# Edits to a minibinder against a DUF2124 family protein

The surface that this minibinder covered on its target, a DUF2124 family protein, was a largely hydrophobic patch formed by helices and bordered by strands and loops. The structures and binding effects described here were all computed, and experiments would be needed to confirm them.

Target sequence: METMVEKGLVGLSRCFRTAVVKSNRSGRLLFVGTPYTCLPFAEFLTYSIRDLPLRPHFSPNGETDKIVELVDRKGYGYALGESFVGESFSIVVLLGGLAMPKSQVDPSDLKRKLSSVSALDCVIGVCFQGVMDKPEWRDTFKFKYFINAEISKVSLFEF

Starting binder, 80 residues: DEDLFELEKKVVEKYLSDPEGREDIKDYAKSGGHLPLMGKIAFIFVIMYLMPDIYYLDEEEALEALADFLDSPDLRKIFR

Here is the predicted structure of the unmutated complex.
Amino acid sequence: METMVEKGLVGLSRCFRTAVVKSNRSGRLLFVGTPYTCLPFAEFLTYSIRDLPLRPHFSPNGETDKIVELVDRKGYGYALGESFVGESFSIVVLLGGLAMPKSQVDPSDLKRKLSSVSALDCVIGVCFQGVMDKPEWRDTFKFKYFINAEISKVSLFEF
Amino acid sequence: DEDLFELEKKVVEKYLSDPEGREDIKDYAKSGGHLPLMGKIAFIFVIMYLMPDIYYLDEEEALEALADFLDSPDLRKIFR
Repeated sequence: METMVEKGLVGLSRCFRTAVVKSNRSGRLLFVGTPYTCLPFAEFLTYSIRDLPLRPHFSPNGETDKIVELVDRKGYGYALGESFVGESFSIVVLLGGLAMPKSQVDPSDLKRKLSSVSALDCVIGVCFQGVMDKPEWRDTFKFKYFINAEISKVSLFEF
Repeated sequence: DEDLFELEKKVVEKYLSDPEGREDIKDYAKSGGHLPLMGKIAFIFVIMYLMPDIYYLDEEEALEALADFLDSPDLRKIFR
């Protein structure tokens, strides 16, 4: 059900914060995305939840041996910090770059990899131009929240 | 009564008018270094609104396309 319709990057920030607050989770949050085009989104989105009891991390393409914690850098907001080896991610955020046609990431293989570090019972999709709004992604991950950002409209769907 | 999207667009246009800001975005996208919050906002705006087709490129093509876009002499016309 579409529960929010917003505008711009402020709208994206509001939708993401709403989803994370409603999840009522603490501990570790894992962003999963392509390392070049998705990292700024993870760093930006982290800012919107900086006051919550969640430690944000980033995995390039779901590689669990390359997880890095995002840390607050004075004057720069959040940025890549130290490598993290561990598990028990209570929230997993899939960024839309993963679903691009030229991406090498298969949803089933990604789920298999991520299952080693998360129960995957709170998966948030952050999608641009509907690229991840496809049966193969929805059926694999069972998104609890799905955010779709188009040119001027950002929508939050709750499930 | 303000249109937050139009304000956001104006801020991004100002940031992208600075050659150093454009170079910082290119370096950040390539290496994952440090970028101020306003630079992250500008980078995200470019990807979301100015280069929506970038997601149909592989990573190497995307980085090249981003650099070409940021170096374009007609960059300011895009905000119109």

At the outset, the binder's third helix lay across target Leu9, Pro40, Phe41 and Phe44. Each mutant was built on the running best, initially this design, and its swaps were kept only if it scored higher.

## Pro36Leu

Pro36Leu scored far below the starting design. The proline, in the loop before helix 3, had rested against target Tyr76, and the mutant could not be placed reliably. Proline's rigid backbone may have shaped the entry into that helix.

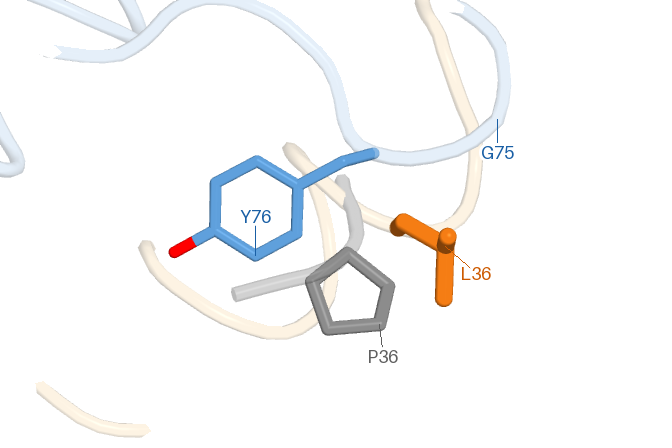
Pro36Leu beside target Gly75 and Tyr76, with the old side chain gray, the new one orange and target residues blue. These views use one predicted model apiece and draw its polar contacts as dashes; the text counts only contacts that most of the models share.

## Ile44Met

Ile44Met left predicted binding about the same and was not kept. From the middle of helix 3, methionine touched target Leu9, Pro40, Phe41 and Phe44, just as isoleucine had, while a few contacts shifted elsewhere. The patch seemed to accept either of these similarly sized hydrophobes.

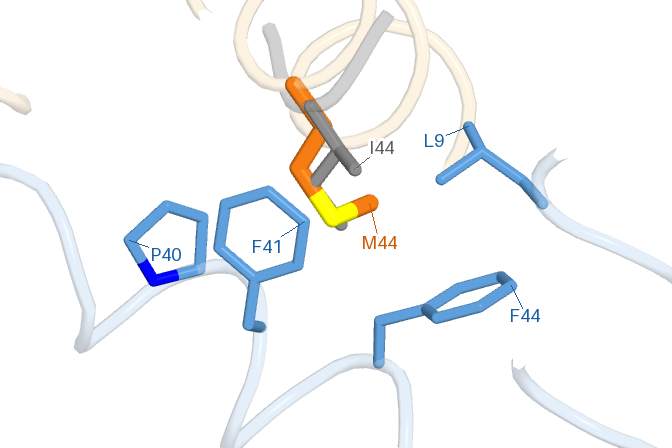
Ile44Met among target Leu9, Pro40, Phe41 and Phe44.

## Lys40Met, Pro52Ala and Asp58Asn

Together, Lys40Met, Pro52Ala and Asp58Asn were predicted to impair binding severely, and no dependable complex emerged. Binder Lys40, on helix 3, had formed a salt bridge with target Glu43 and hydrogen bonds to the backbone of target Tyr76 and Tyr78. Methionine can do neither, making it the likeliest culprit, though it was not tested alone. Binder Asp58 had touched target Lys102, while the proline had no steady partner.

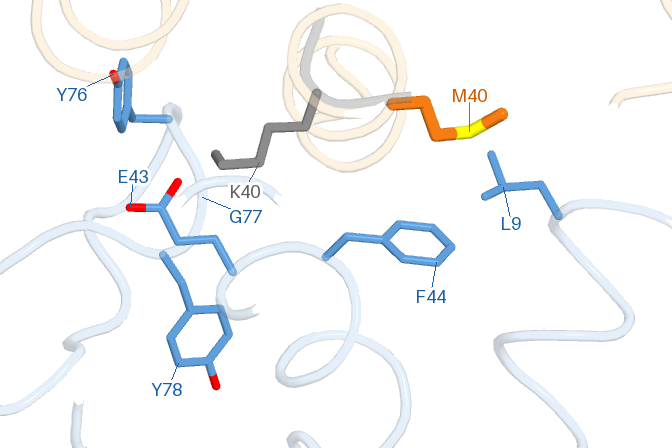
Lys40Met near target Glu43, Tyr76 and Tyr78.

## Lys40Tyr, Ile41Val and Glu61His

The mutant carrying Lys40Tyr, Ile41Val and Glu61His fell far below the running best, with its placement uncertain. It gave up the lysine's polar network, shortened a side chain lying against target Leu9 and Phe44, and removed a helix 4 carboxylate paired with target Lys102. Any of these could have contributed.

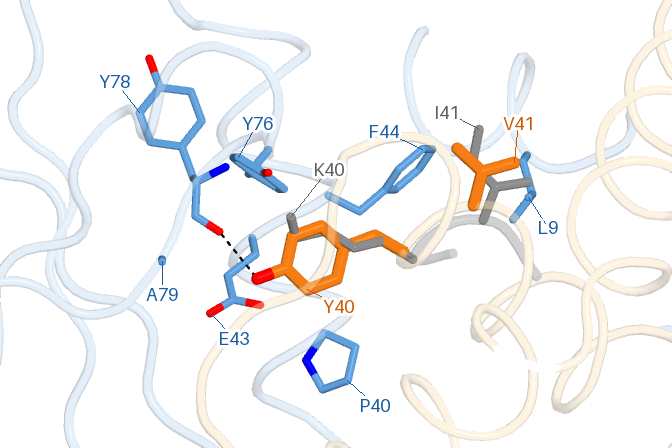
Lys40Tyr and Ile41Val with target Leu9, Glu43, Phe44, Tyr76 and Tyr78.

## Gly32Gln, Leu37Met and Pro52Ala

Predicted binding dropped sharply with Gly32Gln, Leu37Met and Pro52Ala. The loop glycine had only grazed target Leu39 and Leu80, the helix 3 leucine had brushed target Phe44 and Tyr76, and the proline had no lasting contact. Such slight contacts did not explain why the mutant lacked a clear pose.

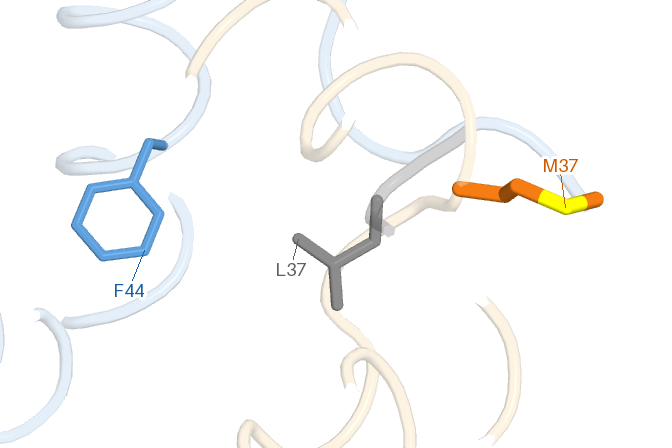
Leu37Met next to target Phe44.

## Pro36Tyr, Ile44Glu and Phe45Leu

Combining Pro36Tyr, Ile44Glu and Phe45Leu gave a mutant that scored far below the running best and had no trustworthy placement. Glutamate would have put a charge into the hydrophobic patch around target Phe41, which is usually costly. However, the proline against target Tyr76 and the ring near target Leu9 went too, so the cause was unresolved.

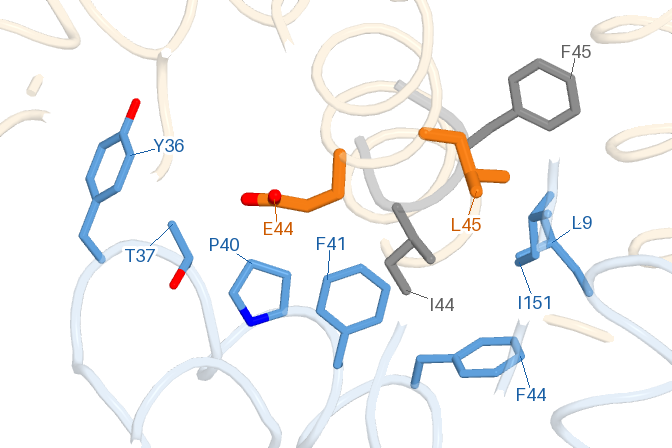
Ile44Glu and Phe45Leu facing target Leu9, Pro40, Phe41, Phe44 and Ile151.

## Phe45Leu

On its own, Phe45Leu was predicted to impair binding. This helix 3 phenylalanine had only skimmed target Leu9, yet with leucine the binder's position became uncertain. The ring's bulk may have supported nearby packing in a way its direct contacts did not reveal.

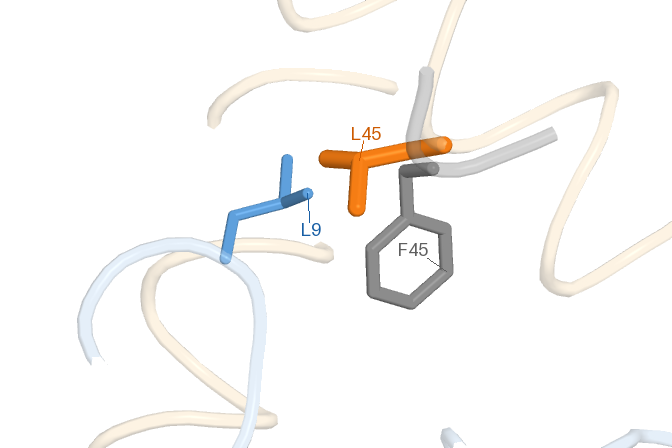
Phe45Leu beside target Leu9.

## Lys30Ile, His34Leu and Glu59Val

With Lys30Ile, His34Leu and Glu59Val, the design scored far below the running best and yielded no convincing complex. The loop histidine had lain against target Arg73 and Tyr76, and the helix 4 glutamate against target Pro35 and Tyr36, a tyrosine that the helix 2 lysine just reached. Aliphatic replacements may have suited these partly polar margins poorly.

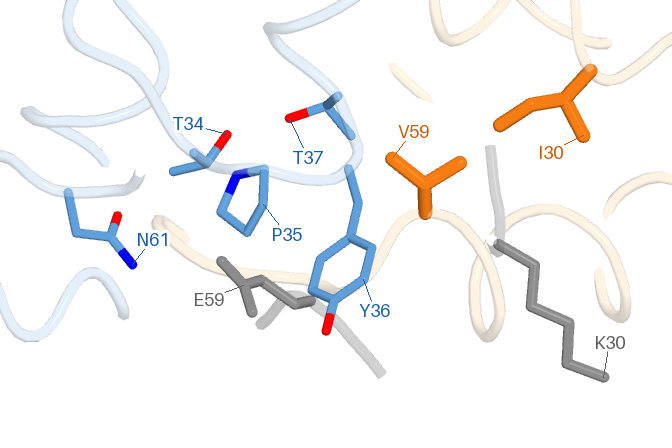
Glu59Val and Lys30Ile, laid onto the earlier design's pose, near target Thr34, Pro35, Tyr36 and Thr37.

## Leu35Phe and Glu59Gln

Leu35Phe with Glu59Gln scored below the running best, and its pose was unreliable. The loop leucine had made only glancing contact with target Tyr76. Glutamine preserved the size of the glutamate beside target Pro35 and Tyr36, so either the lost charge or the bulkier loop could have been responsible.

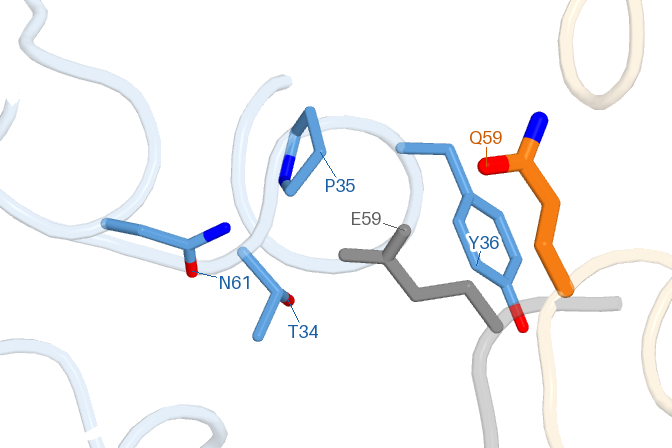
Glu59Gln near target Thr34, Pro35 and Tyr36.

## Ile47Val

Ile47Val was predicted to improve binding and became the running best. Isoleucine on helix 3 had touched target Phe41, whereas valine had no steady contact in this mutant. Elsewhere, binder Phe43 reached target Thr37, binder Tyr55 met target Gln129, and binder Tyr28 moved its hydrogen bond from target Glu43 to the backbone of target Tyr36. The smaller side chain perhaps let the binder settle differently.

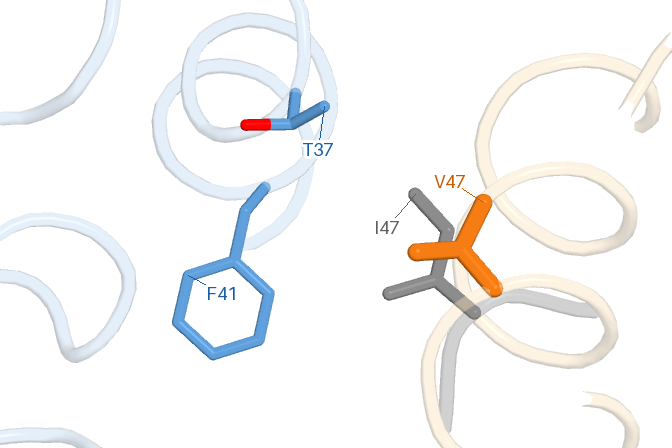
Ile47Val with target Thr37 and Phe41.

## Glu2Leu, Tyr28Phe and Lys40Met

Adding Glu2Leu, Tyr28Phe and Lys40Met caused a large predicted loss of binding, with no well-defined pose. Each swap removed a polar group in use: the helix 1 carboxylate paired with target Lys7, the helix 2 hydroxyl bonded to the backbone of target Tyr36, and the amine beside target Glu43. Their separate costs could not be told apart.

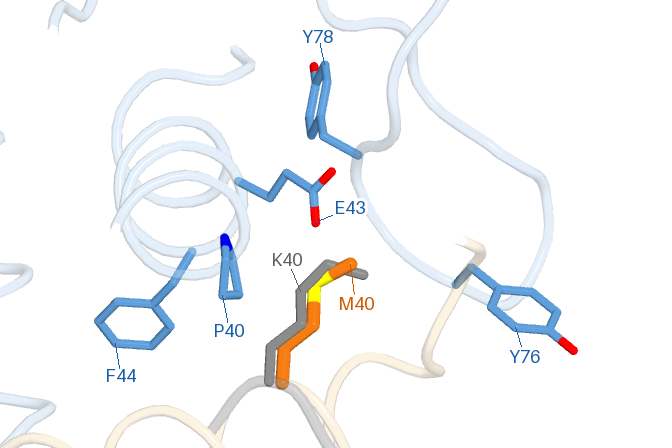
Lys40Met among target Pro40, Glu43, Phe44, Tyr76 and Tyr78.

## Leu57Ser

Leu57Ser scored far above the running best and was carried forward. In the loop before helix 4, leucine had brushed target Met100 and Lys102, and serine brushed only the latter. Binder Met48 traded target Phe128 for Ala149, binder Met51 gained target Gln129, and binder Tyr55 moved from target Phe128 and Gln129 to Pro101. A small polar residue may have let the loop rearrange, since serine's own contact did not explain the gain.

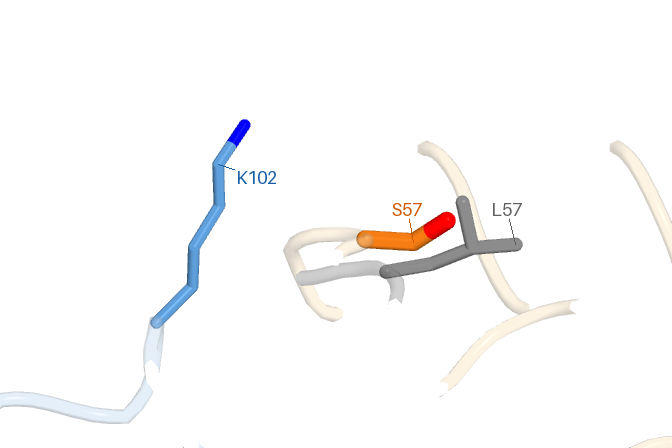
Leu57Ser near target Lys102.

## Ile41Met and Met48Ile

The helix 3 pair Ile41Met and Met48Ile was predicted to improve binding, and both swaps stayed. Binder position 41 kept its partners, target Leu9 and Phe44. At binder position 48, isoleucine let go of target Leu9 but added target Phe128, Gln129 and Ile151 to its packing, retaining the backbone hydrogen bond to that glutamine. Binder Phe5 also reached target Lys7. The broader packing plausibly helped, although neither swap was isolated.

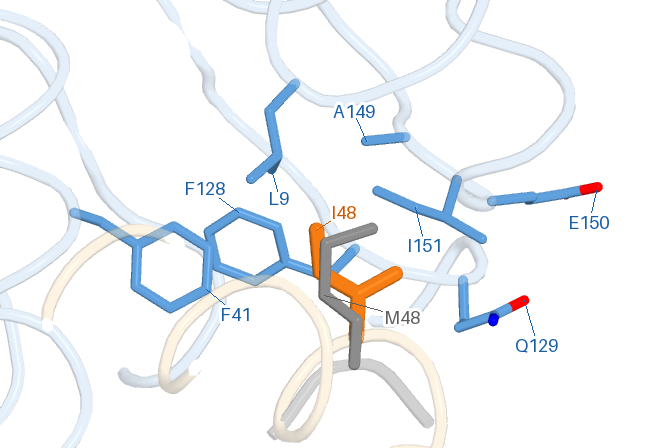
Met48Ile amid target Phe41, Phe128, Gln129, Ala149, Glu150 and Ile151.

## Glu2Trp and Leu63Tyr

Glu2Trp plus Leu63Tyr scored far below the running best. The glutamate had paired with target Lys7, and the helix 4 leucine had nestled against target Tyr36 and Thr37, but neither aromatic replacement held a contact. Binder Tyr28 also lost its hydrogen bond, and binder Glu59 its packing against target Thr34 and Thr37, suggesting that this edge had loosened.

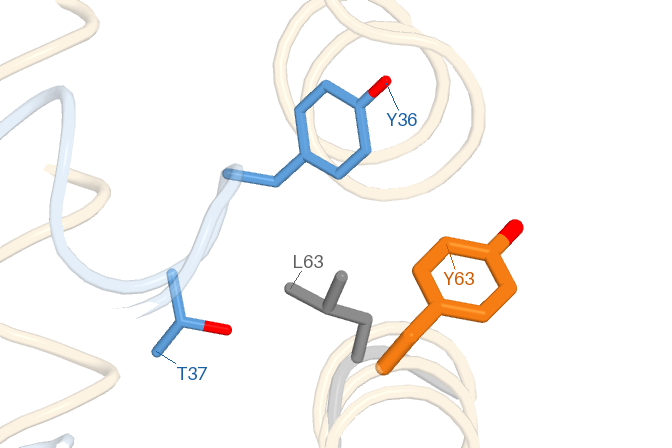
Leu63Tyr beside target Tyr36 and Thr37.

## Leu37Phe, Phe45Trp and Tyr49Ser

Leu37Phe, Phe45Trp and Tyr49Ser together scored above the running best and were adopted. Where leucine had scarcely reached target Tyr76, phenylalanine lay against target Phe44 and Tyr47. Tryptophan kept its predecessor's contacts with target Leu9 and Ile151, and binder position 49 had no steady partner just before or after the swap. The larger aromatics may have covered the patch more fully, but the credit belonged to the set.

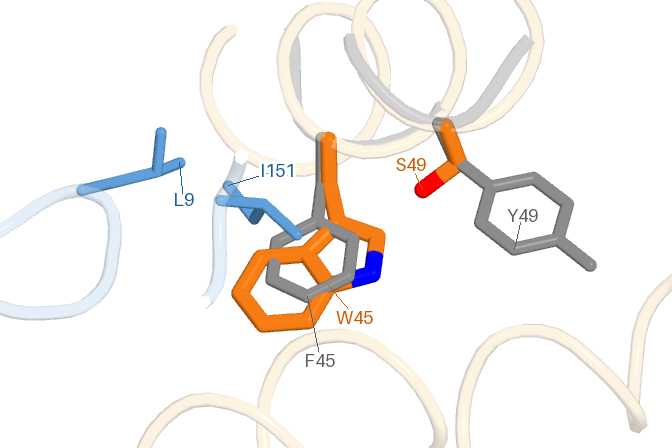
Phe45Trp and Tyr49Ser with target Leu9 and Ile151.

## Tyr28Lys, Ile44Val and Trp45Gln

Tyr28Lys, Ile44Val and Trp45Gln were jointly predicted to impair binding greatly. Lysine gained a salt bridge to target Glu43 but lost the hydrogen bond and packing with target Tyr36. Valine no longer reached target Pro40, and glutamine only grazed target Leu9 and Ile151. The new charge pair apparently could not repay those losses.

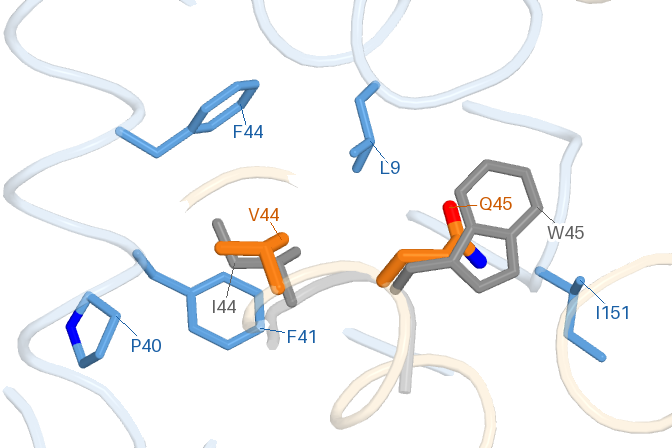
Ile44Val and Trp45Gln facing target Leu9, Pro40, Phe41, Phe44 and Ile151.

## Phe43Gln

Phe43Gln scored far below the running best. The helix 3 ring had covered target Thr37 and Pro40, and with glutamine no reliable arrangement was found. A flexible amide was probably a poor substitute for that broad nonpolar face.

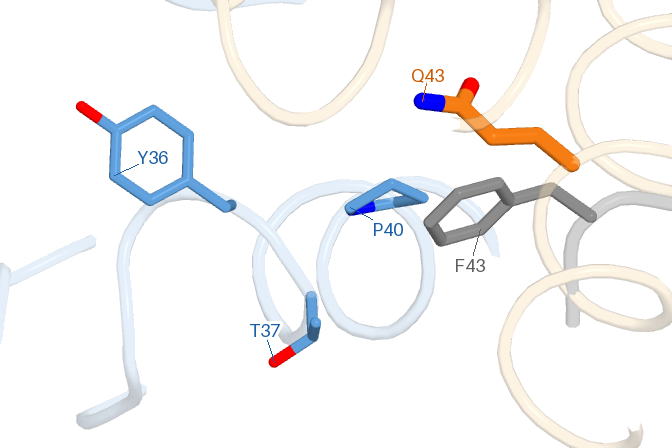
Phe43Gln near target Tyr36, Thr37 and Pro40.

## The resulting design

The best design overall carried Leu37Phe, Ile41Met, Phe45Trp, Ile47Val, Met48Ile, Tyr49Ser and Leu57Ser. It scored far above the start, with a confidently predicted interface.

Final binder: DEDLFELEKKVVEKYLSDPEGREDIKDYAKSGGHLPFMGKMAFIWVVISLMPDIYYSDEEEALEALADFLDSPDLRKIFR

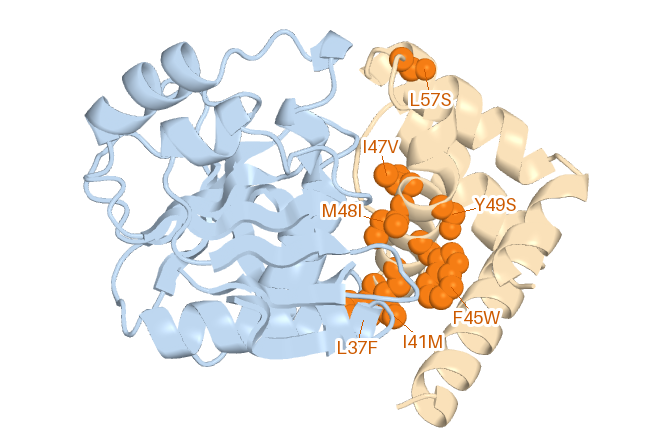
The whole final complex, with the target pale blue, the binder pale orange and side chains that differ from the start as orange spheres.

## What this target wants from a binder

The predictions favored a substantial hydrophobic face on helix 3 over target Leu9, Pro40, Phe41 and Phe44. On the binder, that meant phenylalanine at 43, isoleucine or methionine at 44, and a large aromatic at 45. Binder Phe37, Met41 and Ile48 completed the face, though they were favored only in combinations. Smaller side chains did better at two binder positions, valine at 47 and serine at 57.

Around that core, the favored designs retained polar partners: binder Lys40 for target Glu43 and nearby backbone, binder Glu2 and Glu61 for target Lys7 and Lys102, and binder Tyr28 and Glu59 for the target loop around Tyr36, where binder Leu63 also packed. Mutants that altered these all scored lower, although each carried several swaps.

The clearest things to avoid, each predicted to impair binding by itself, were leucine in place of binder Pro36 or Phe45 and glutamine in place of binder Phe43. Less directly, the predictions also argued against putting a charge into the hydrophobic face or stripping polar groups from its rim.